User: The target is succinate dehydrogenase from Sulfitobacter: MIRACLFTAIVALSACAEVQTAADKTGRKAATSAVTEVIAINFPQVPKPLIETFTGCIIDNAAAVEVRELAKASIVGVDDDTVAVVRNVMSRPATQTCLRDRALTSL

The starting design is an antibody Fv: VH: QITLKESGPTLVKPTQTLTLTCTFSGFSLSTSGVILSWIRQPPGKALEWLASIYYNDGKANNPSLKSRLTVTKDTSKNQVVLTMTNMDPVDTATYYCARVYVGQEEIYESAVWGQGTLVTVSS VL: DIQMTQSPSSLSTSVGDRVTITCRASQGIGLFLAWYQQKPGKAPKLLIYAASRLASGVASRFSGSGSGTDFTFTISSLQPEDVATYFCQQNFWLSWTFGQGTKLEIK

Structure prediction before any mutation:
């Protein structure tokens, strides 16, 4: 009884962690697609070589809730609420520092 | 060679609608990275952005001017038209159109401005 | 809305002197700051884009630096033809904002 529960618990924990890691990675990929689209359409002043940098800085500085909203937008379509999320994350000091630092490295 | 020229009335009465035309050559509005903008400058004062039209047909207007502004394009004539309603003496300024290009292969920006046209709003 | 504040509003100095003009944004604009030169009766001319990159055909005595909210424009050795008004301009957001200008004169 106790050994079976312990073994089942250990296997269940490992499976949950792997599922969460895969879901997080899939969620970040989906959110990346949505943010890339938002930048390309709504920030046409951004040079094309910097779109990947902007996208990465936005995803890295978005809250988990915001990443999930962006990932959903990659499936159901980008709308004005999606653009608002991207604008909000872009205005953050940490995102601005990320953009500065990564743009300089890309040069 | 890229050129832009602003044309339209030089004197407008209060409450009238101003219509300005930017006639350009040497580029296409549909080329990726191209932005065409209207900017004004009251005598002796700072530049004020009015509106932009983008290569993807996106538009942006200065929110402080609300719905007074309309920007349209005529690709067959290489023209962009600014319409500004309900003119007032404070709108007296030199009006510019400008073409900005944002790099598609490298981090790059260029800007070419028209010479501007003075519009006076007076009774 | 983004305000751009320049300092000083005017400056009088000698040929050969180093000139420094500063620009402060009311919120972060990354590296998306341009510097323009405007001579009386003429349209503005782009000198610097992306905070520090020299526009094509611009003399190397002009330079820019900064990121985020604080930016600096420098003329390393003032020439007689540099008498003009200088403006900073942000284009990080779709709304363009210009600084109020710095009038540069020679003593």
């Amino acid at each position: 009884m106790i050994r079976a529960c312990l073994f089942t618990a250990i296997v269940a924990l490992s499976a949950c962690a792997e599922v969460q890691t895969a879901a997080d990675k899939t969620g970040r990929k989906a959110a990346t697609s949505a943010v890339t689209e938002v930048i390309a359409i709504n920030f046409p002043q951004v040079p094309k070589p910097l779109i990947e940098t902007f996208t990465g800085c936005i995803i890295d500085n978005a809250a988990a809730v915001e990443v999930r909203e962006l990932a959903k937008a990659s499936i159901v379509g980008v709308d004005d609420d999606t653009v608002a999320v991207v604008r909000n994350v872009m205005s953050r000091p940490a995102t601005q520092t990320c953009l500065r630092d990564r743009a300089l490295t890309s040069l | 060679q890229i050129t832009l020229k602003e044309s339209g009335p030089t004197l407008v009465k209060p409450t009238q609608t101003l219509t300005l035309t930017c006639t350009f050559s040497g580029f296409s509005l549909s080329t990726s990275g191209v932005i065409l903008s209207w900017i004004r400058q009251p005598p002796g004062k700072a530049l004020e952005w009015l509106a932009s039209i983008y290569y993807n047909d996106g538009k942006a207007n200065n929110p402080s001017l609300k719905s007074r502004l309309t920007v349209t394009k005529d690709t067959s004539k290489n023209q962009v038209v600014l319409t500004m309603t309900n003119m007032d003496p404070v709108d007296t300024a030199t009006y510019y159109c400008a073409r900005v290009y944002v790099g598609q292969e490298e981090i790059y920006e260029s800007a070419v401005w028209g010479q501007g046209t003075l519009v006076t709003v007076s009774s | 809305d983004i305000q751009m504040t320049q300092s000083p509003s005017s400056l009088s100095t000698s040929v050969g002197d180093r000139v420094t003009i500063t620009c402060r944004a009311s919120q972060g604009i990354g590296l998306f700051l341009a510097w323009y030169q405007q001579k009386p009766g003429k349209a503005p001319k782009l000198l610097i884009y992306a905070a520090s990159r020299l526009a094509s055909g611009v003399a190397s005595r002009f330079s820019g630096s900064g990121s985020g909210t604080d930016f600096t424009f420098t003329i390393s050795s003032l020439q007689p033809e540099d008498v003009a008004t200088y403006f900073c301009q942000q284009n990080f957001w779709l709304s363009w904002t210009f600084g109020q200008g710095t009038k540069l004169e020679i003593k």

How does it sit on the target?

Model: All structures and binding changes here come from computation, not measurement. Binder residues are marked HC or LC for heavy or light chain, unmarked residues are the target's, and numbering is sequential along each chain.

The heavy chain meets a target loop, with HC Tyr54 against Pro44 and HC Val102 against Gln45, while HC Ile107 reaches Leu50 and Leu107. LC Phe32 lies between that loop and helical Phe54, and the backbones of LC Asn91 and LC Phe92 hydrogen-bond to Gln45. The light chain also covers a helical surface that includes Arg87, Met90, Gln96 and Arg100. This design is our initial reference.

User: What does LC p.Leu94Asn do in CDR-L3?

Model: This mutant is predicted to bind far more tightly and becomes the reference. The leucine rests against Gln45, whereas the asparagine hydrogen-bonds to Arg87 and the backbone of Asn42. An amide probably suits these polar neighbours better than a hydrocarbon does.

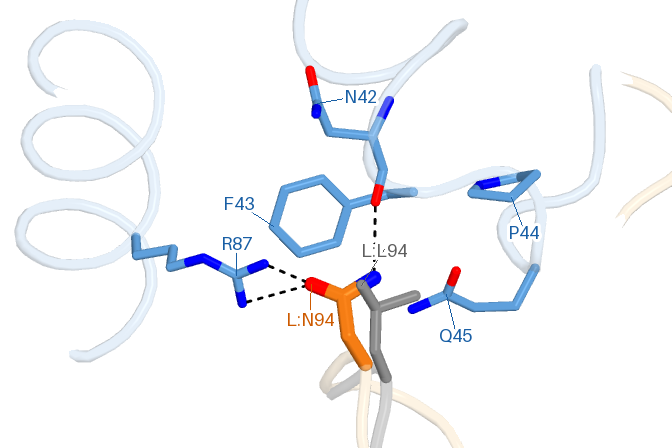
LC p.Leu94Asn is shown with the old side chain gray, the new one orange, and target residues including Asn42, Gln45 and Arg87 blue. Only one of the repeated predictions is pictured each time, with dashes for its possible hydrogen bonds; the text counts only contacts that most of the models share.

User: What about HC p.Glu105Tyr in CDR-H3 with LC p.Phe32Tyr in CDR-L1?

Model: The pair is predicted to be very harmful, so the reference stays. Beforehand, HC Glu105 only grazes Pro49, while LC Phe32 contacts Val46, Pro47 and Phe54. The mutant cannot be placed reliably on the target. A hydroxyl may fit poorly in that nonpolar patch, but either substitution could be responsible.

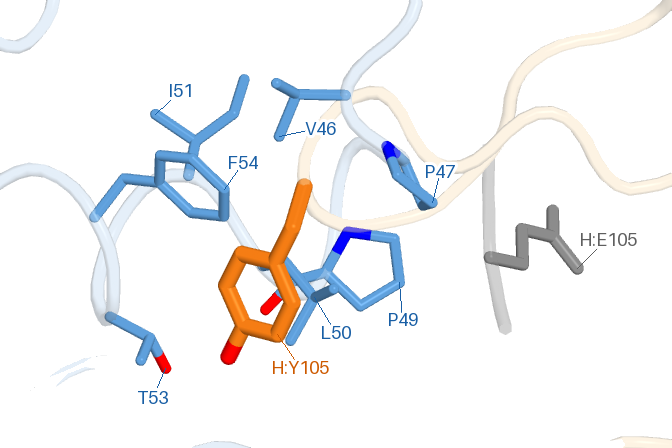
HC p.Glu105Tyr is overlaid on the earlier pose, near Pro47, Pro49 and Leu50.

User: How does LC p.Trp93Met fare in CDR-L3?

Model: Weaker binding is predicted, and it is not kept. The tryptophan lies against Arg87, Met90 and Ser91, and methionine loses Ser91. LC Phe92 gains contact with Gln96, apparently without making up the difference.

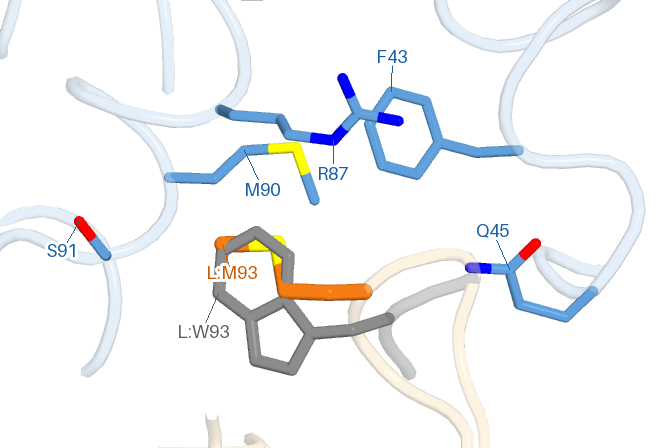
LC p.Trp93Met appears beside Arg87, Met90 and Ser91.

User: And LC p.Gly30Phe in CDR-L1?

Model: It is predicted to be helpful and joins the reference. The backbone hydrogen bond to Gln96 persists, and the new ring reaches Phe54, Leu99 and Ala103. Covering this hydrophobic patch plausibly outweighs nearby losses, including the backbone hydrogen bond from LC Ile29 to Gln96.

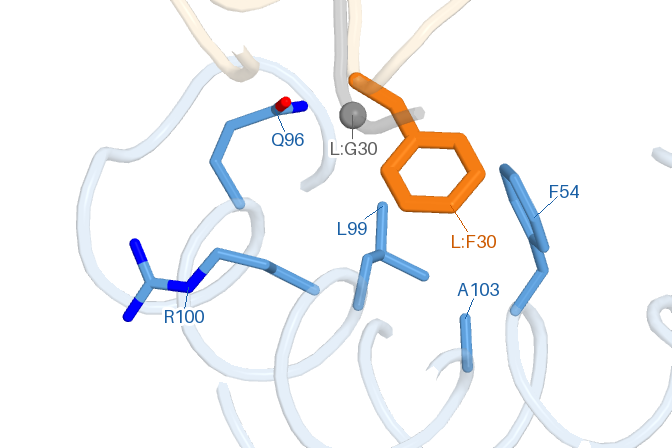
LC p.Gly30Phe is drawn with Phe54, Gln96, Leu99 and Ala103.

User: What happens with HC p.Gly58Ile in CDR-H2?

Model: The substitution is predicted to be harmless, with no real gain, so the reference is unchanged. Glycine has no lasting target contact, and isoleucine merely brushes Ile41. The position seems too peripheral for this added bulk to matter.

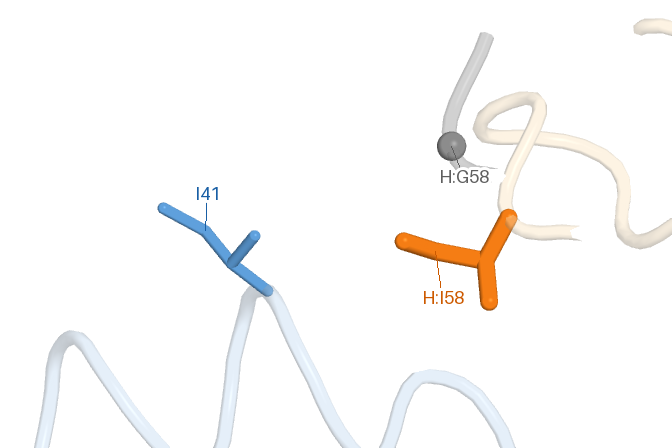
HC p.Gly58Ile is shown near Ile41.

User: Suppose HC p.Val102Phe in CDR-H3 comes with LC p.Trp93Ser?

Model: That mutant is predicted to bind more tightly, and both substitutions enter the reference. HC Phe102 keeps valine's contact with Gln45 and adds Pro44, a type of residue that often pairs well with aromatic rings. LC Ser93 retains Arg87 but gives up tryptophan's contacts with Phe43 and Met90.

Elsewhere, hydrogen bonds form between the LC Gly28 backbone and Ser91, and between framework LC Ser67 and Arg100. The smaller side chain at LC 93 may let the light chain settle differently, but neither substitution can be credited alone.

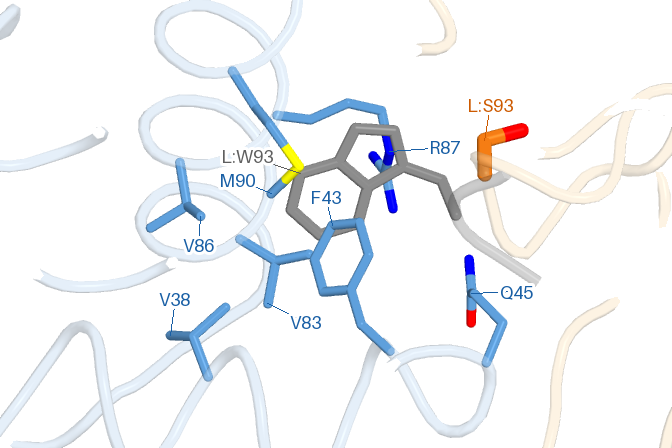
LC p.Trp93Ser is seen with Phe43, Arg87 and Met90.

User: What of HC p.Phe102Glu with LC p.Gly28Arg in CDR-L1?

Model: Predicted binding is far weaker, and neither is retained. In the reference, HC Phe102 covers Pro44 and Gln45, and the LC Gly28 backbone bonds to Ser91. No dependable arrangement emerges for the mutant, so it is only a guess that glutamate replaces the ring poorly or that arginine crowds a surface already bearing positive charges.

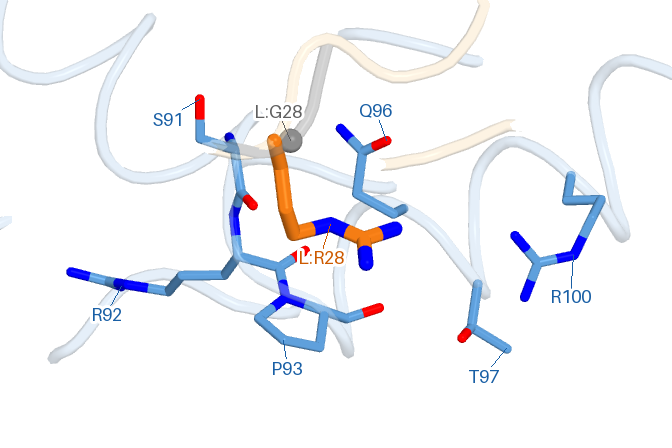
LC p.Gly28Arg is superimposed on the earlier pose, beside Ser91, Arg92, Gln96 and Arg100.

User: How about LC p.Phe32Trp plus LC p.Ser93Tyr?

Model: Together they are predicted to be harmful, leaving the reference in place. LC Trp32 keeps Gln45 and Phe54 and adds a hydrogen bond to the Gln45 backbone, but loses Val46. LC Tyr93 reaches Phe43 as well as Arg87, while LC Phe92 loses Arg87. Since HC Glu105 also gains a salt bridge with Lys48, the contacts do not readily explain the decline.

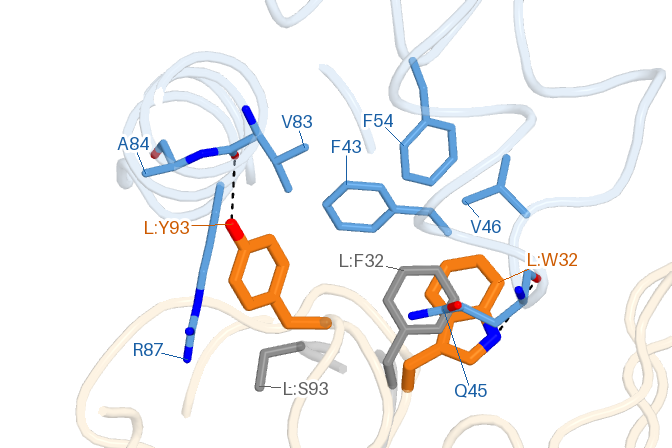
LC p.Phe32Trp and LC p.Ser93Tyr are shown among Phe43, Gln45, Val46, Phe54 and Arg87.

User: What does HC p.Phe102Tyr do?

Model: It is predicted to bind about as tightly, and the reference keeps phenylalanine. Either ring lies against Pro44 and Gln45, although LC Phe32 loses Val46 in the mutant. The shared aromatic face probably does the work, with the hydroxyl simply tolerated.

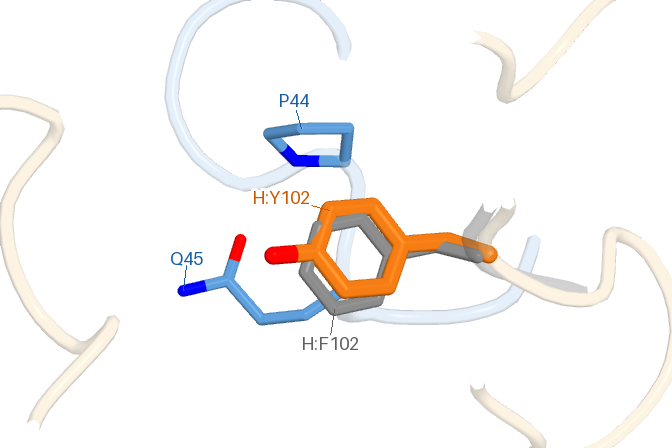
HC p.Phe102Tyr appears next to Pro44 and Gln45.

User: And HC p.Gly103Ile in CDR-H3 with LC p.Ile29Asn in CDR-L1?

Model: This combination is predicted to be very harmful and is dropped. HC Gly103 skims Pro44 and Pro47, its replacement skims only Pro47, and LC 29 hardly meets Gln96 in either form. LC Phe30 loses Arg100, but other contacts appear, including a hydrogen bond from LC Asn94 to Arg87. These changes do not account for so large a loss. The glycine's flexibility or the original isoleucine's internal packing may support loop shape.

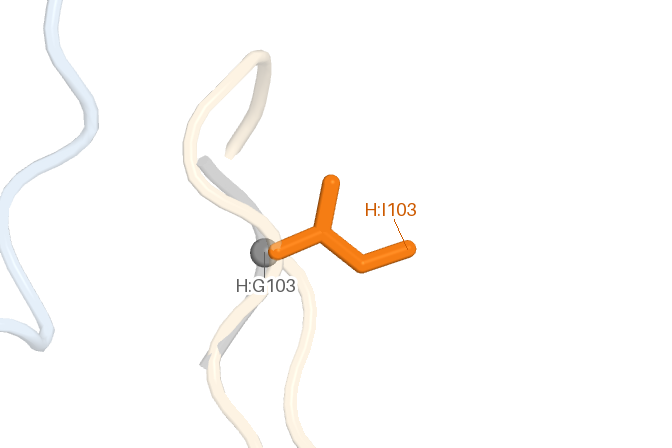
HC p.Gly103Ile is shown with no target residue close enough to draw.

User: What about HC p.Glu105Met?

Model: The prediction is that it is harmless but no better, so it is not carried forward. Glutamate sits at the fringe of Pro47, Lys48 and Pro49, while methionine settles against Pro49. Neither the charge nor the added packing seems decisive.

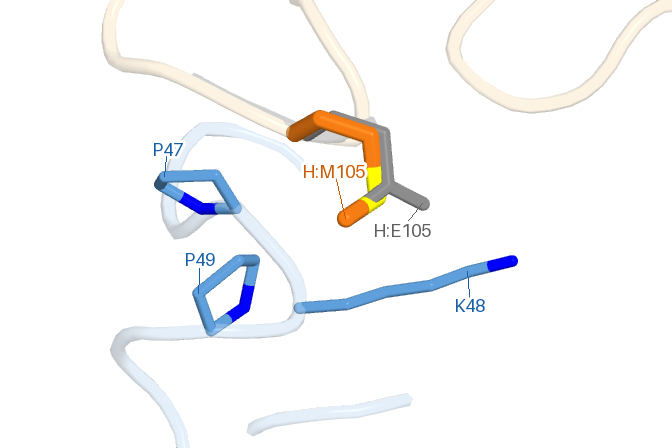
HC p.Glu105Met is drawn alongside Pro47, Lys48 and Pro49.

User: How does HC p.Ile107Gly fare in CDR-H3?

Model: The mutant is predicted to bind more weakly, and isoleucine stays. Its side chain nestles against Pro47, Leu50 and Leu107, whereas glycine scarcely reaches Pro47. LC Phe30 and LC Ser67 also lose their contacts with Arg100. Uncovering the hydrophobic patch is the likely cost.

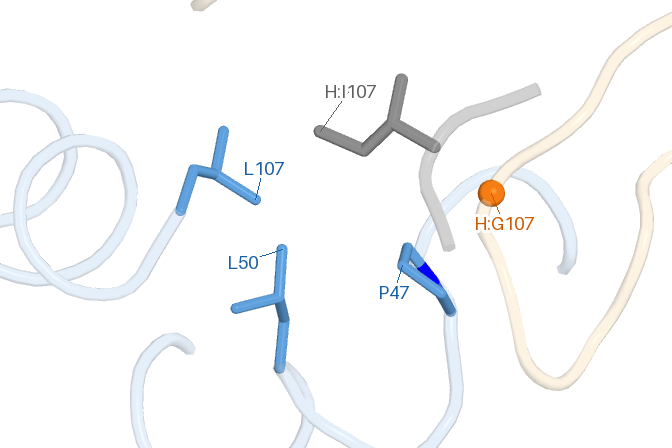
HC p.Ile107Gly is shown with the target's Pro47, Leu50 and Leu107.

User: What follows from HC p.Phe102Ile with LC p.Phe32Leu?

Model: Much weaker binding is predicted, so the reference holds. The HC ring contacts Pro44 and Gln45, and the LC ring contacts Gln45, Val46 and Phe54. With both replaced, no trustworthy binding position is found. Hydrophobicity alone therefore seems insufficient at one or both sites, perhaps because branched side chains cannot match a flat ring.

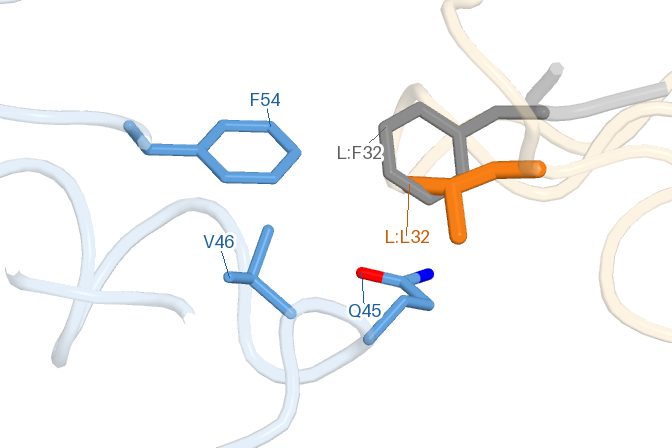
LC p.Phe32Leu appears with Gln45, Val46 and Phe54.

User: What about HC p.Gln104Ser and HC p.Ile107Asp, both in CDR-H3?

Model: They are predicted to be very harmful together and are set aside. The backbone hydrogen bond between HC Gln104 and Lys48 disappears, as does the hydrophobic packing of HC Ile107. Neither new residue holds a target contact, and the binder shifts, losing light-chain hydrogen bonds to Ser91 and Arg100. Aspartate probably suits the nonpolar patch poorly, though its effect is not isolated.

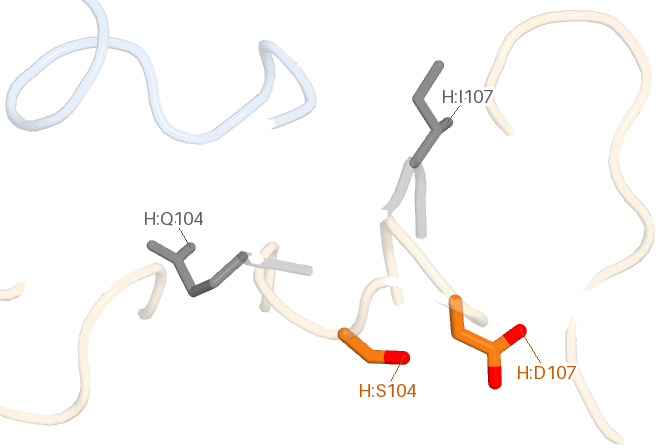
HC p.Ile107Asp and HC p.Gln104Ser are shown with the old binder overlaid on the new pose and no target residue near enough to draw.

User: And LC p.Phe32Asn?

Model: It is predicted to bind far more weakly and is not adopted. Phenylalanine spans Gln45, Val46 and Phe54, while asparagine makes only glancing contact with Gln45. A new hydrogen bond from HC Gln104 to the Pro44 backbone does not compensate. As a lone substitution, this points to the ring as an important anchor.

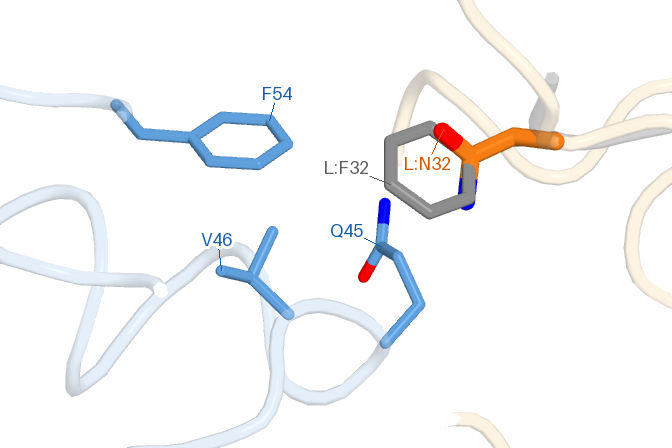
LC p.Phe32Asn is seen beside Gln45, Val46 and Phe54.

User: Which design comes out best overall?

Model: The one carrying HC p.Val102Phe, LC p.Gly30Phe, LC p.Trp93Ser and LC p.Leu94Asn is predicted to bind far more tightly than the start, with a confidently modelled interface. Its sequence is: VH: QITLKESGPTLVKPTQTLTLTCTFSGFSLSTSGVILSWIRQPPGKALEWLASIYYNDGKANNPSLKSRLTVTKDTSKNQVVLTMTNMDPVDTATYYCARVYFGQEEIYESAVWGQGTLVTVSS VL: DIQMTQSPSSLSTSVGDRVTITCRASQGIFLFLAWYQQKPGKAPKLLIYAASRLASGVASRFSGSGSGTDFTFTISSLQPEDVATYFCQQNFSNSWTFGQGTKLEIK

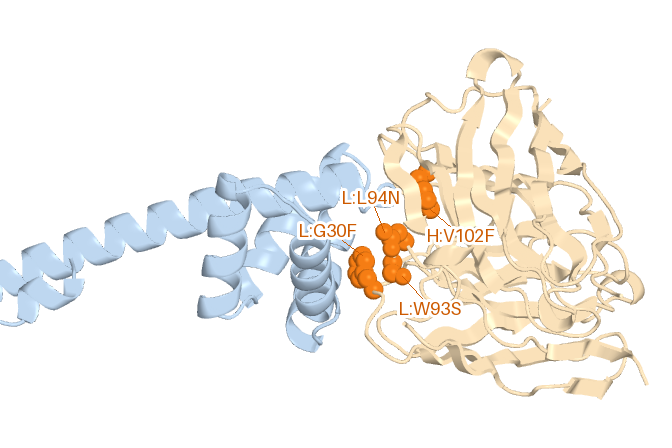
The whole final complex shows the target in pale blue, the binder in pale orange, and side chains that differ from the start as orange spheres.

User: What does this target want from a binder?

Model: The predictions favor nonpolar cover for the loop around Gln45 and the neighbouring helices. That means phenylalanine at LC 32 against Val46 and Phe54, phenylalanine at LC 30 against Phe54 and Leu99, phenylalanine or tyrosine at HC 102 over Pro44, and isoleucine at HC 107 by Leu50. Backbone hydrogen bonds to Gln45, Lys48, Ser91 and Gln96 surround this packing, and LC Phe92 rests on Arg87 and Met90.

They also favor asparagine over leucine at LC 94, although its initial hydrogen bonds are not evident in the final interface. Serine at LC 93 is supported only alongside HC Phe102.

They argue against a small polar residue at LC 32 and against removing the side chain at HC 107. Paired substitutions suggest, less certainly, keeping LC Gly28, LC Ile29 and HC Gly103, and avoiding negative charge at HC 102 and HC 107.